# Mutating a minibinder against a ketosteroid isomerase-like protein

The target, a ketosteroid isomerase-like protein: MTANLEIDLENPDLTADPEIQNEVFMRAFNSGDGNIFNRLYREDAISNLSGGPLRGEERKQFIVDFIAKKPHLKSTVRSAWVAGDVSLVIVDFDLEVETEPGKRVTLHGSCTDVMRRGDDGKWAMVIDRPIADDMPQA

The starting binder: MSEEAEAQLARLMKRLNPEQRRLVEELLEAIERGEADDETVREYMERIVAAAGPGAARRDRFLYILLESLLFEYLEEVRERRAQ

Computed backbone of the complex, before any changes:
């Protein structure tokens, strides 16, 4: 179903539907362009990515740096709640990345995502907190 | 190391504690002198993560992924220079 969804990454809307949110998120992440991915986030968003919360330009730059490594994301919705103009979603993810040349590894984990509907009626990410599982690597 | 990679490293270094920074600097020097190989980078990464304390790998996983990628990139760059 969602695989056929038309998504406007120039003016994205995560919506209140967790399956659409997840699909938009994956397509933006897998675009390989962190500037595209950053469009999903509010300017005041907080991403918990590197030893604590990142904000503003530091947050945006970390995302650009990370996505430039051409990681590949696959995620599925575990749980989702919507209360008015706030959404909380938990996804399970597999993230494929290459750190050592010629060796791609897959991280498994979960992310808690909080989104809000703005004045324009569109939903954007305001807080996320990805956590990788402790898993043996091949 | 390219200007972009140097800028990325500088940004990551700001998120590290003093012991972690010292370990990165020590590794970079070893790489530049031709004294490091793949195992050297792996061993230093283990020490860098350990210097953050228990549970750091999970909380800071994305930071250490990016750092490790840059360090391997530098190792390969120096190897290429020395092979010329």
């Amino acid at each position: 179903m969602t695989a056929n969804l038309e998504i406007d990454l120039e003016n994205p809307d995560l919506t209140a539907d967790p399956e659409i949110q997840n699909e938009v998120f994956m397509r933006a992440f897998n675009s390989g362009d962190g500037n595209i991915f950053n469009r999903l986030y509010r300017e005041d968003a907080i991403s918990n990515l590197s030893g604590g919360p990142l904000r503003g330009e530091e947050r945006k730059q970390f995302i650009v740096d990370f996505i430039a490594k051409k990681p590949h994301l696959k995620s599925t919705v575990r749980s989702a709640w919507v209360a008015g103009d706030v959404s909380l979603v938990i996804v399970d993810f597999d993230l494929e990345v290459e750190t050592e040349p010629g060796k791609r590894v897959t991280l498994h984990g979960s992310c808690t995502d909080v989104m809000r509907r703005g004045d324009d009626g569109k939903w954007a990410m305001v807080i996320d907190r990805p956590i990788a599982d402790d898993m043996p690597q091949a | 190391m390219s200007e972009e990679a140097e800028a990325q490293l500088a940004r990551l270094m700001k998120r590290l504690n003093p012991e972690q920074r010292r370990l990165v600097e020590e590794l970079l020097e070893a790489i530049e002198r031709g004294e490091a190989d793949d195992e050297t980078v792996r061993e230093y990464m283990e020490r860098i993560v350990a210097a953050a304390g228990p549970g750091a790998a999970r909380r800071d996983r994305f930071l250490y992924i990016l750092l490790e990628s840059l360090l391997f990139e530098y190792l390969e760059e120096v190897r290429e220079r020395r092979a010329q």

Every structure and every change in binding described here is predicted, not measured.

## Step 1: R42K

With R42K, in binder helix 3, predicted binding stays level. Lysine keeps arginine's salt bridge to target E100 and its proximity to the like-charged target K103, so either cation seems to serve. Binder R15 loses a hydrogen bond to target S50. The starting design remains the template.

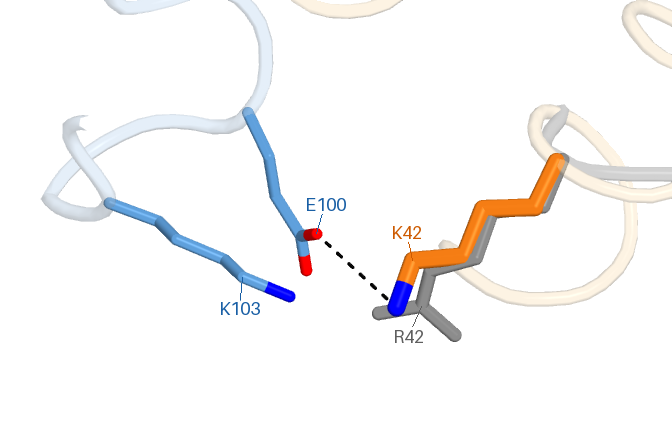
R42K beside target E100 and K103, with the old side chain gray, the new one orange and target residues blue. Here and below, any dashes link polar atoms that lie close in one sampled model; a bond that most other predictions lack is treated as absent in the text.

## Step 2: R15I

Next comes R15I, in helix 1, which diminishes predicted binding. Arginine hydrogen-bonds to target S50, lies against L54 and forms a salt bridge with E58; isoleucine merely rests against S50. The lost polar contacts probably outweigh the gains of binder R58 and F62 elsewhere, and the mutation is dropped.

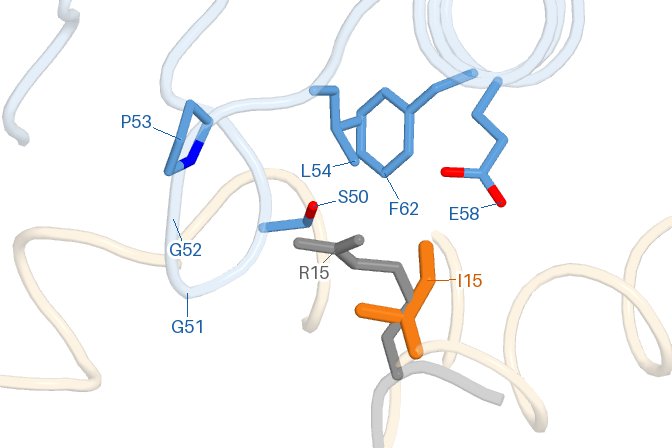
R15I near target S50, L54 and E58.

## Step 3: R15H, D60L and R61A

Together, R15H, D60L and R61A are predicted to enhance affinity. Histidine, unlike isoleucine, hydrogen-bonds to both target S50 and E58. In helix 4, L60 trades a hydrogen bond to the target G51 backbone for packing against S50 and G51, while A61 keeps target L107 but gives up A132.

Binder V49 and A57 also reach target M135, and binder R58 adds a backbone hydrogen bond with target A132. Removing the long R61 may let the surfaces settle together, though no single mutation can be credited. All three enter the template.

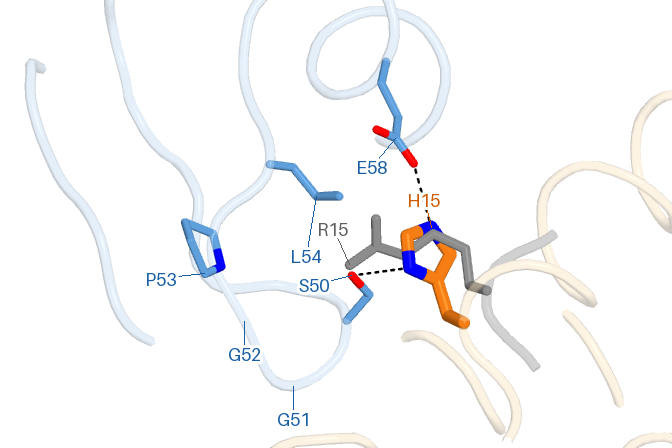
R15H near target S50, L54 and E58.

## Step 4: E68A

The short version for E68A: likely better binding. The helix 4 glutamate leans on target T99, which alanine only grazes, and binder R59 loses its contacts with target G51 and I131. These losses do not explain the gain, though shedding an acid near target E100 might help. E68A is carried forward.

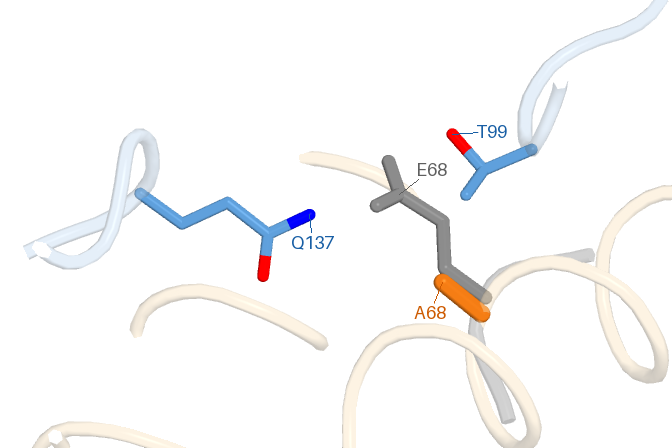
E68A with target T99 and Q137.

## Step 5: M45L, E46K and F62A

Given M45L, E46K and F62A, predicted binding drops. Positions 45 and 46, in helix 3, have no lasting target contact before or after. Binder F62, in helix 4, fills a hydrophobic pocket of target L49, F62, F66, F93, L95, L107 and P130, whereas alanine reaches only target F62 and F66. The emptied pocket is the likeliest cause, and the template stands.

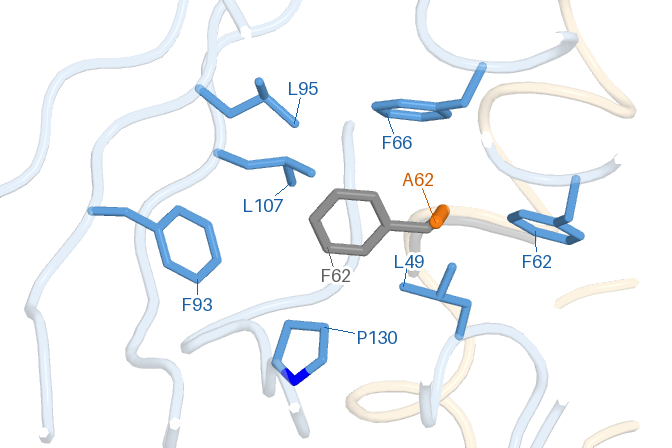
Binder F62A among target L49, F62, F66, F93, L95, L107 and P130.

## Step 6: A52G, L60S and I65L

Here we have A52G, L60S and I65L, and modelled binding is enhanced. In helix 4, L65 keeps target F66 and T99, leaves V97 and picks up L107, M135 and P136; branching farther from the backbone may suit this nonpolar patch. S60 restores a hydrogen bond to the target G51 backbone, while position 52, in helix 3, stays out of contact.

Binder Q8 and R59 gain hydrogen bonds to target D65 and G51 respectively, and binder L12 meets target F62. The mutations' contributions cannot be separated, and all three join the template.

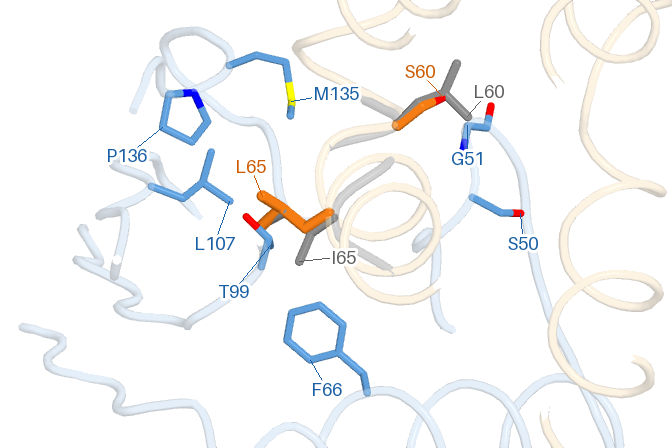
I65L and L60S with target S50, G51, F66, L107, M135 and P136.

## Step 7: L12A, M13T and V24A

The set L12A, M13T and V24A is computed to reduce affinity sharply. The variant cannot be placed reliably on the target, so its contacts are unknown. In the template, L12 touches target F62, while M13 in helix 1 and V24 in helix 2 make no persistent contact. Shrinking three hydrophobic residues may undermine the binder's own fold. None is kept.

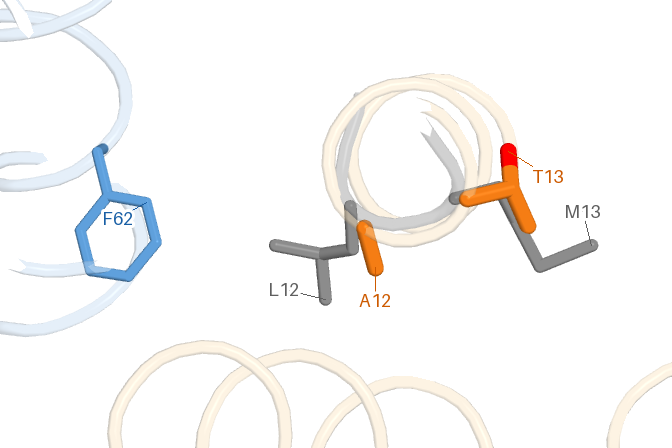
L12A and M13T near target F62, with the variant laid onto the template's pose.

## Step 8: L12A, E29A and A50E

In brief, L12A, E29A and A50E likely leave binding unchanged. Positions 29 and 50, in helices 2 and 3, stay clear of the target. A12 loses target F62, Q8 loses target D65, and H15 loses its hydrogen bond to target S50, but new packing by binder H15 and L65 may compensate. Since L12A is tolerated here, the previous result probably involves M13T, V24A or the combination. The template is retained.

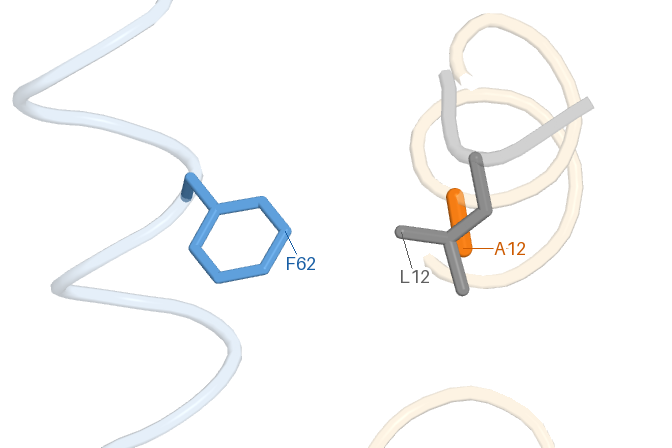
L12A beside target F62.

## Step 9: R58K, R59K and L65M

With R58K, R59K and L65M, all in helix 4, expected binding holds steady. The lysines preserve the backbone-to-backbone hydrogen bonds with target A132 and G51, which need no particular side chain. Methionine, flexible and nonpolar, covers leucine's patch except for target M135. None is adopted.

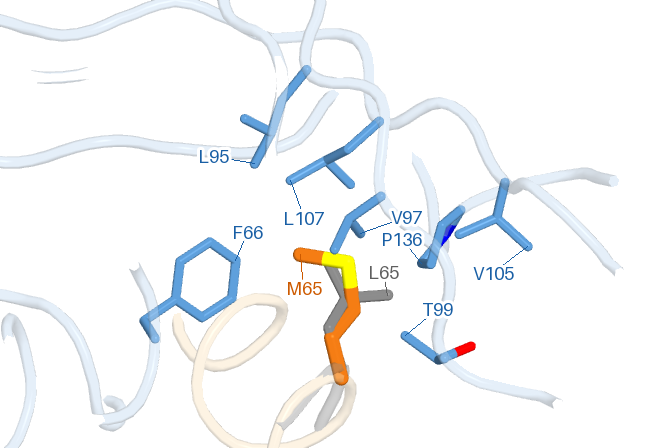
L65M with target F66, T99, L107 and P136.

## Step 10: H15Q, F62P and L63F

Now take H15Q, F62P and L63F: predicted binding is greatly diminished. Proline retains only target F62 and F66 from the pocket and may also distort helix 4. Q15 keeps target S50 but loses E58. F63 still meets target S50 and F62, but without the backbone hydrogen bond to L49. Binder L65 also slips off target F66 and M135. Proline is the main suspect, though not isolated, and the set is discarded.

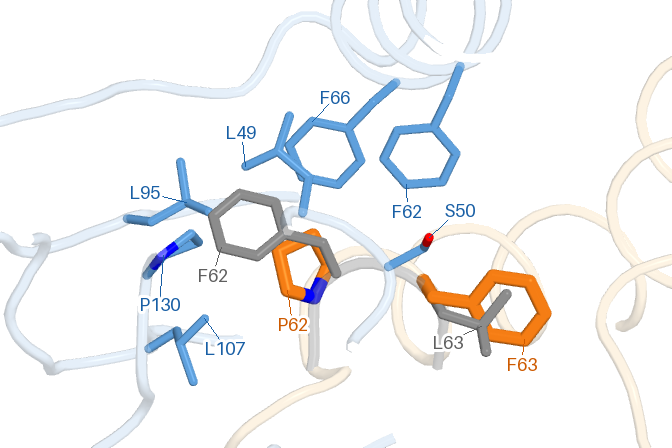
Binder F62P and L63F with target L49, S50, F62 and F66.

## Step 11: E46R

E46R comes out as affinity-neutral in the prediction. Neither side chain engages the target from this helix 3 position, which probably explains why reversing the charge matters little. Binder Q8 loses its hydrogen bond to target D65 without evident cost. The template keeps E46.

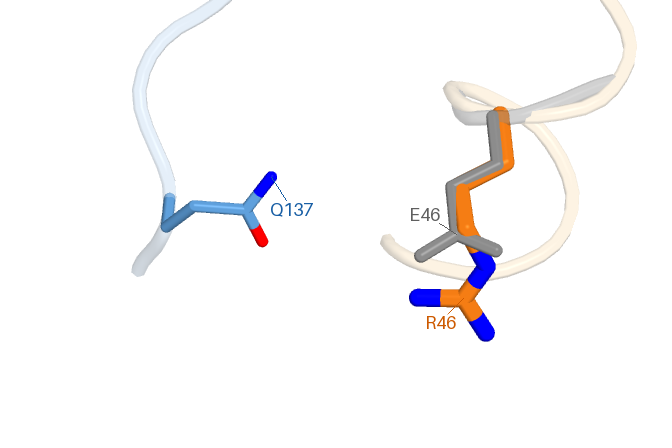
E46R with target Q137.

## Step 12: S60R

For S60R, the short answer is likely no change in binding. Serine's hydrogen bond to target G51 gives way to glancing contact with S50 and G51, and binder L12 and L65 lose target F62 and M135 respectively. That hydrogen bond appears dispensable, but S60 stays.

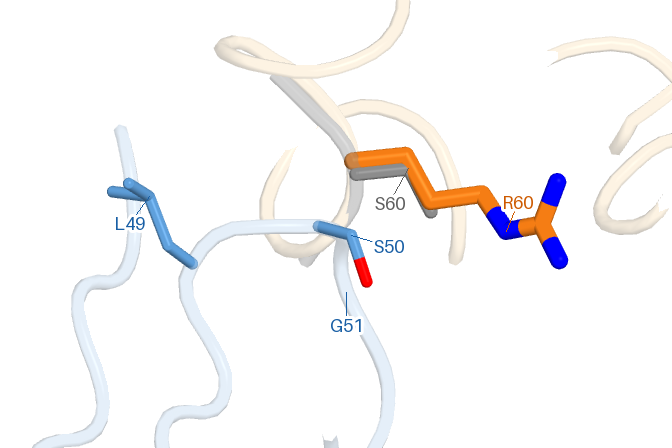
S60R beside target L49, S50 and G51.

## Step 13: K14R

Given K14R, in helix 1, computed binding stays level. Lysine has no stable partner on the target, whereas arginine forms a salt bridge with target E58. Surface ion pairs often barely repay the cost of displacing water, which may apply here. The template keeps K14.

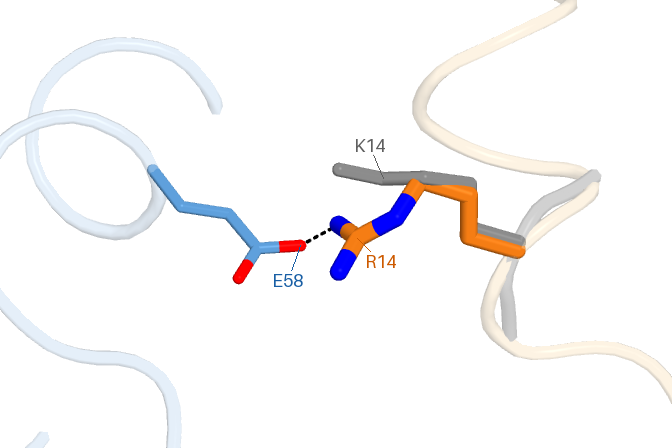
K14R beside target E58.

## Step 14: D38H, A61F and F62Y

Consider D38H, A61F and F62Y: predicted binding is unaffected. In helix 3, H38 replaces a like-charge approach to target E100 with packing. F61 spreads from target L107 onto F93, L95, P130, I131 and A132, while Y62 stays in the pocket but gives up target F93 and L107. The two rings may simply share surface that one already covered, and binder Q8, L12 and L65 lose contacts too. The template is unchanged.

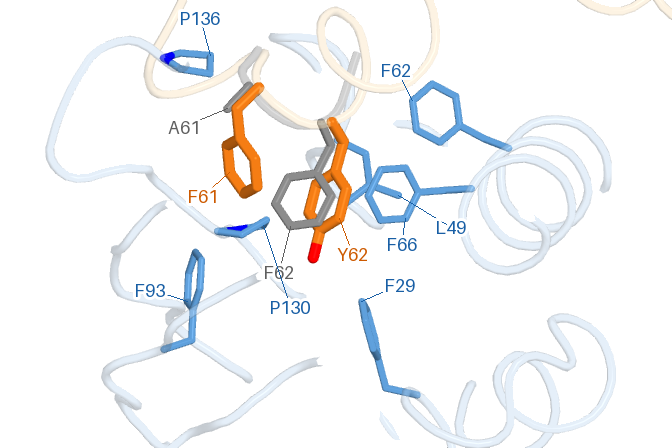
Binder F62Y and A61F with target L49, F62, F66, F93 and P130.

## Step 15: A57P, L63A and L65N

The helix 4 mutations A57P, L63A and L65N are predicted to be strongly affinity-reducing. P57 only brushes target M135, A63 loses the backbone hydrogen bond to target L49, and N65 loses target F66 and P136 and merely skims the remaining patch. Binder F62 also loses target L49. A polar amide on this largely nonpolar surface is a plausible cause, but the other two mutations may contribute. All are dropped.

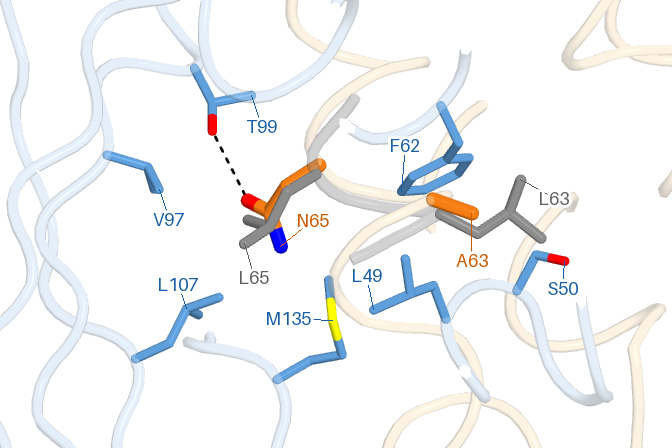
L65N and L63A with target L49, S50, T99, L107 and M135.

## Step 16: H15T, A61L and L65Y

The upshot of H15T, A61L and L65Y: likely much worse binding. T15 loses the hydrogen bonds to target S50 and E58. Y65 lies against target V97, T99 and L107 but leaves F66, M135 and P136, perhaps because its ring is too bulky for leucine's place. L61 adds target F93 and A132, apparently not enough to compensate. The template stands.

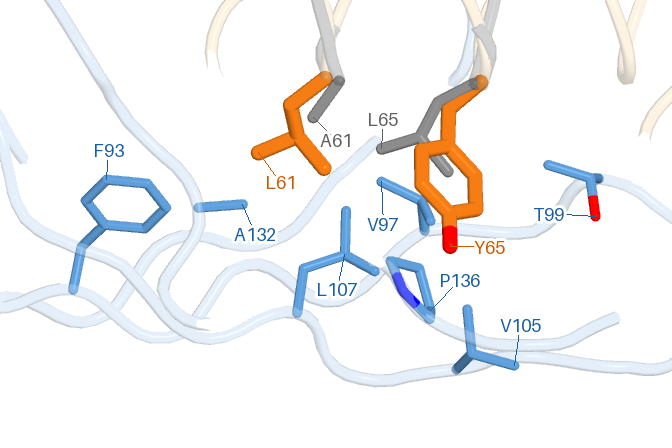
L65Y and A61L with target F93, V97, T99, L107 and A132.

## The final design: R15H, A52G, D60S, R61A, I65L and E68A

The best design is the template from step 6. Its interface is modelled with confidence, and it is predicted to bind far better than the start.

Its sequence: MSEEAEAQLARLMKHLNPEQRRLVEELLEAIERGEADDETVREYMERIVAAGGPGAARRSAFLYLLLASLLFEYLEEVRERRAQ

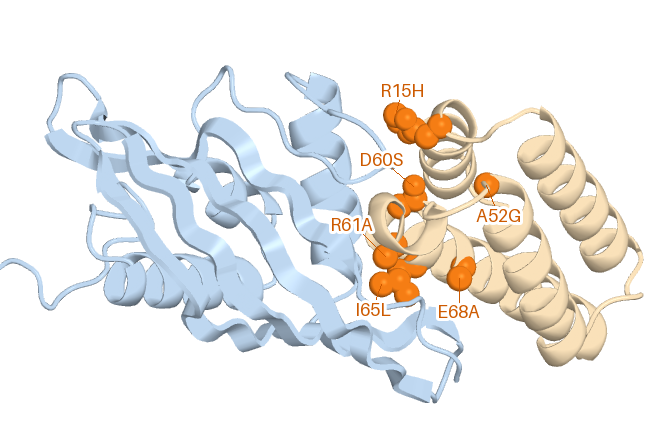
The final complex, with the target pale blue, the binder pale orange and side chains that differ from the start as orange spheres.

## What this target wants

The predictions favor a hydrophobic center on binder helix 4. Position 62 wants an aromatic ring in the pocket around target F62, F66 and L95, and position 65 wants leucine or methionine against target F66, L107 and P136. Around these, the favored design has backbone hydrogen bonds from positions 58, 59 and 63 to target A132, G51 and L49, and alanine rather than glutamate at 68. On helix 1, position 15 does best with a polar side chain, such as histidine, that reaches both target S50 and E58.

Binder positions 14, 42, 46 and 60 tolerate the single swaps tried, and neither an extra salt bridge at 14 nor more bulk at 61 brings a predicted gain. The predictions argue against isoleucine at 15. Less certainly, because these mutations come in groups, they disfavor alanine or proline at 62, asparagine or tyrosine at 65, replacing L63, and shrinking L12, M13 and V24 together.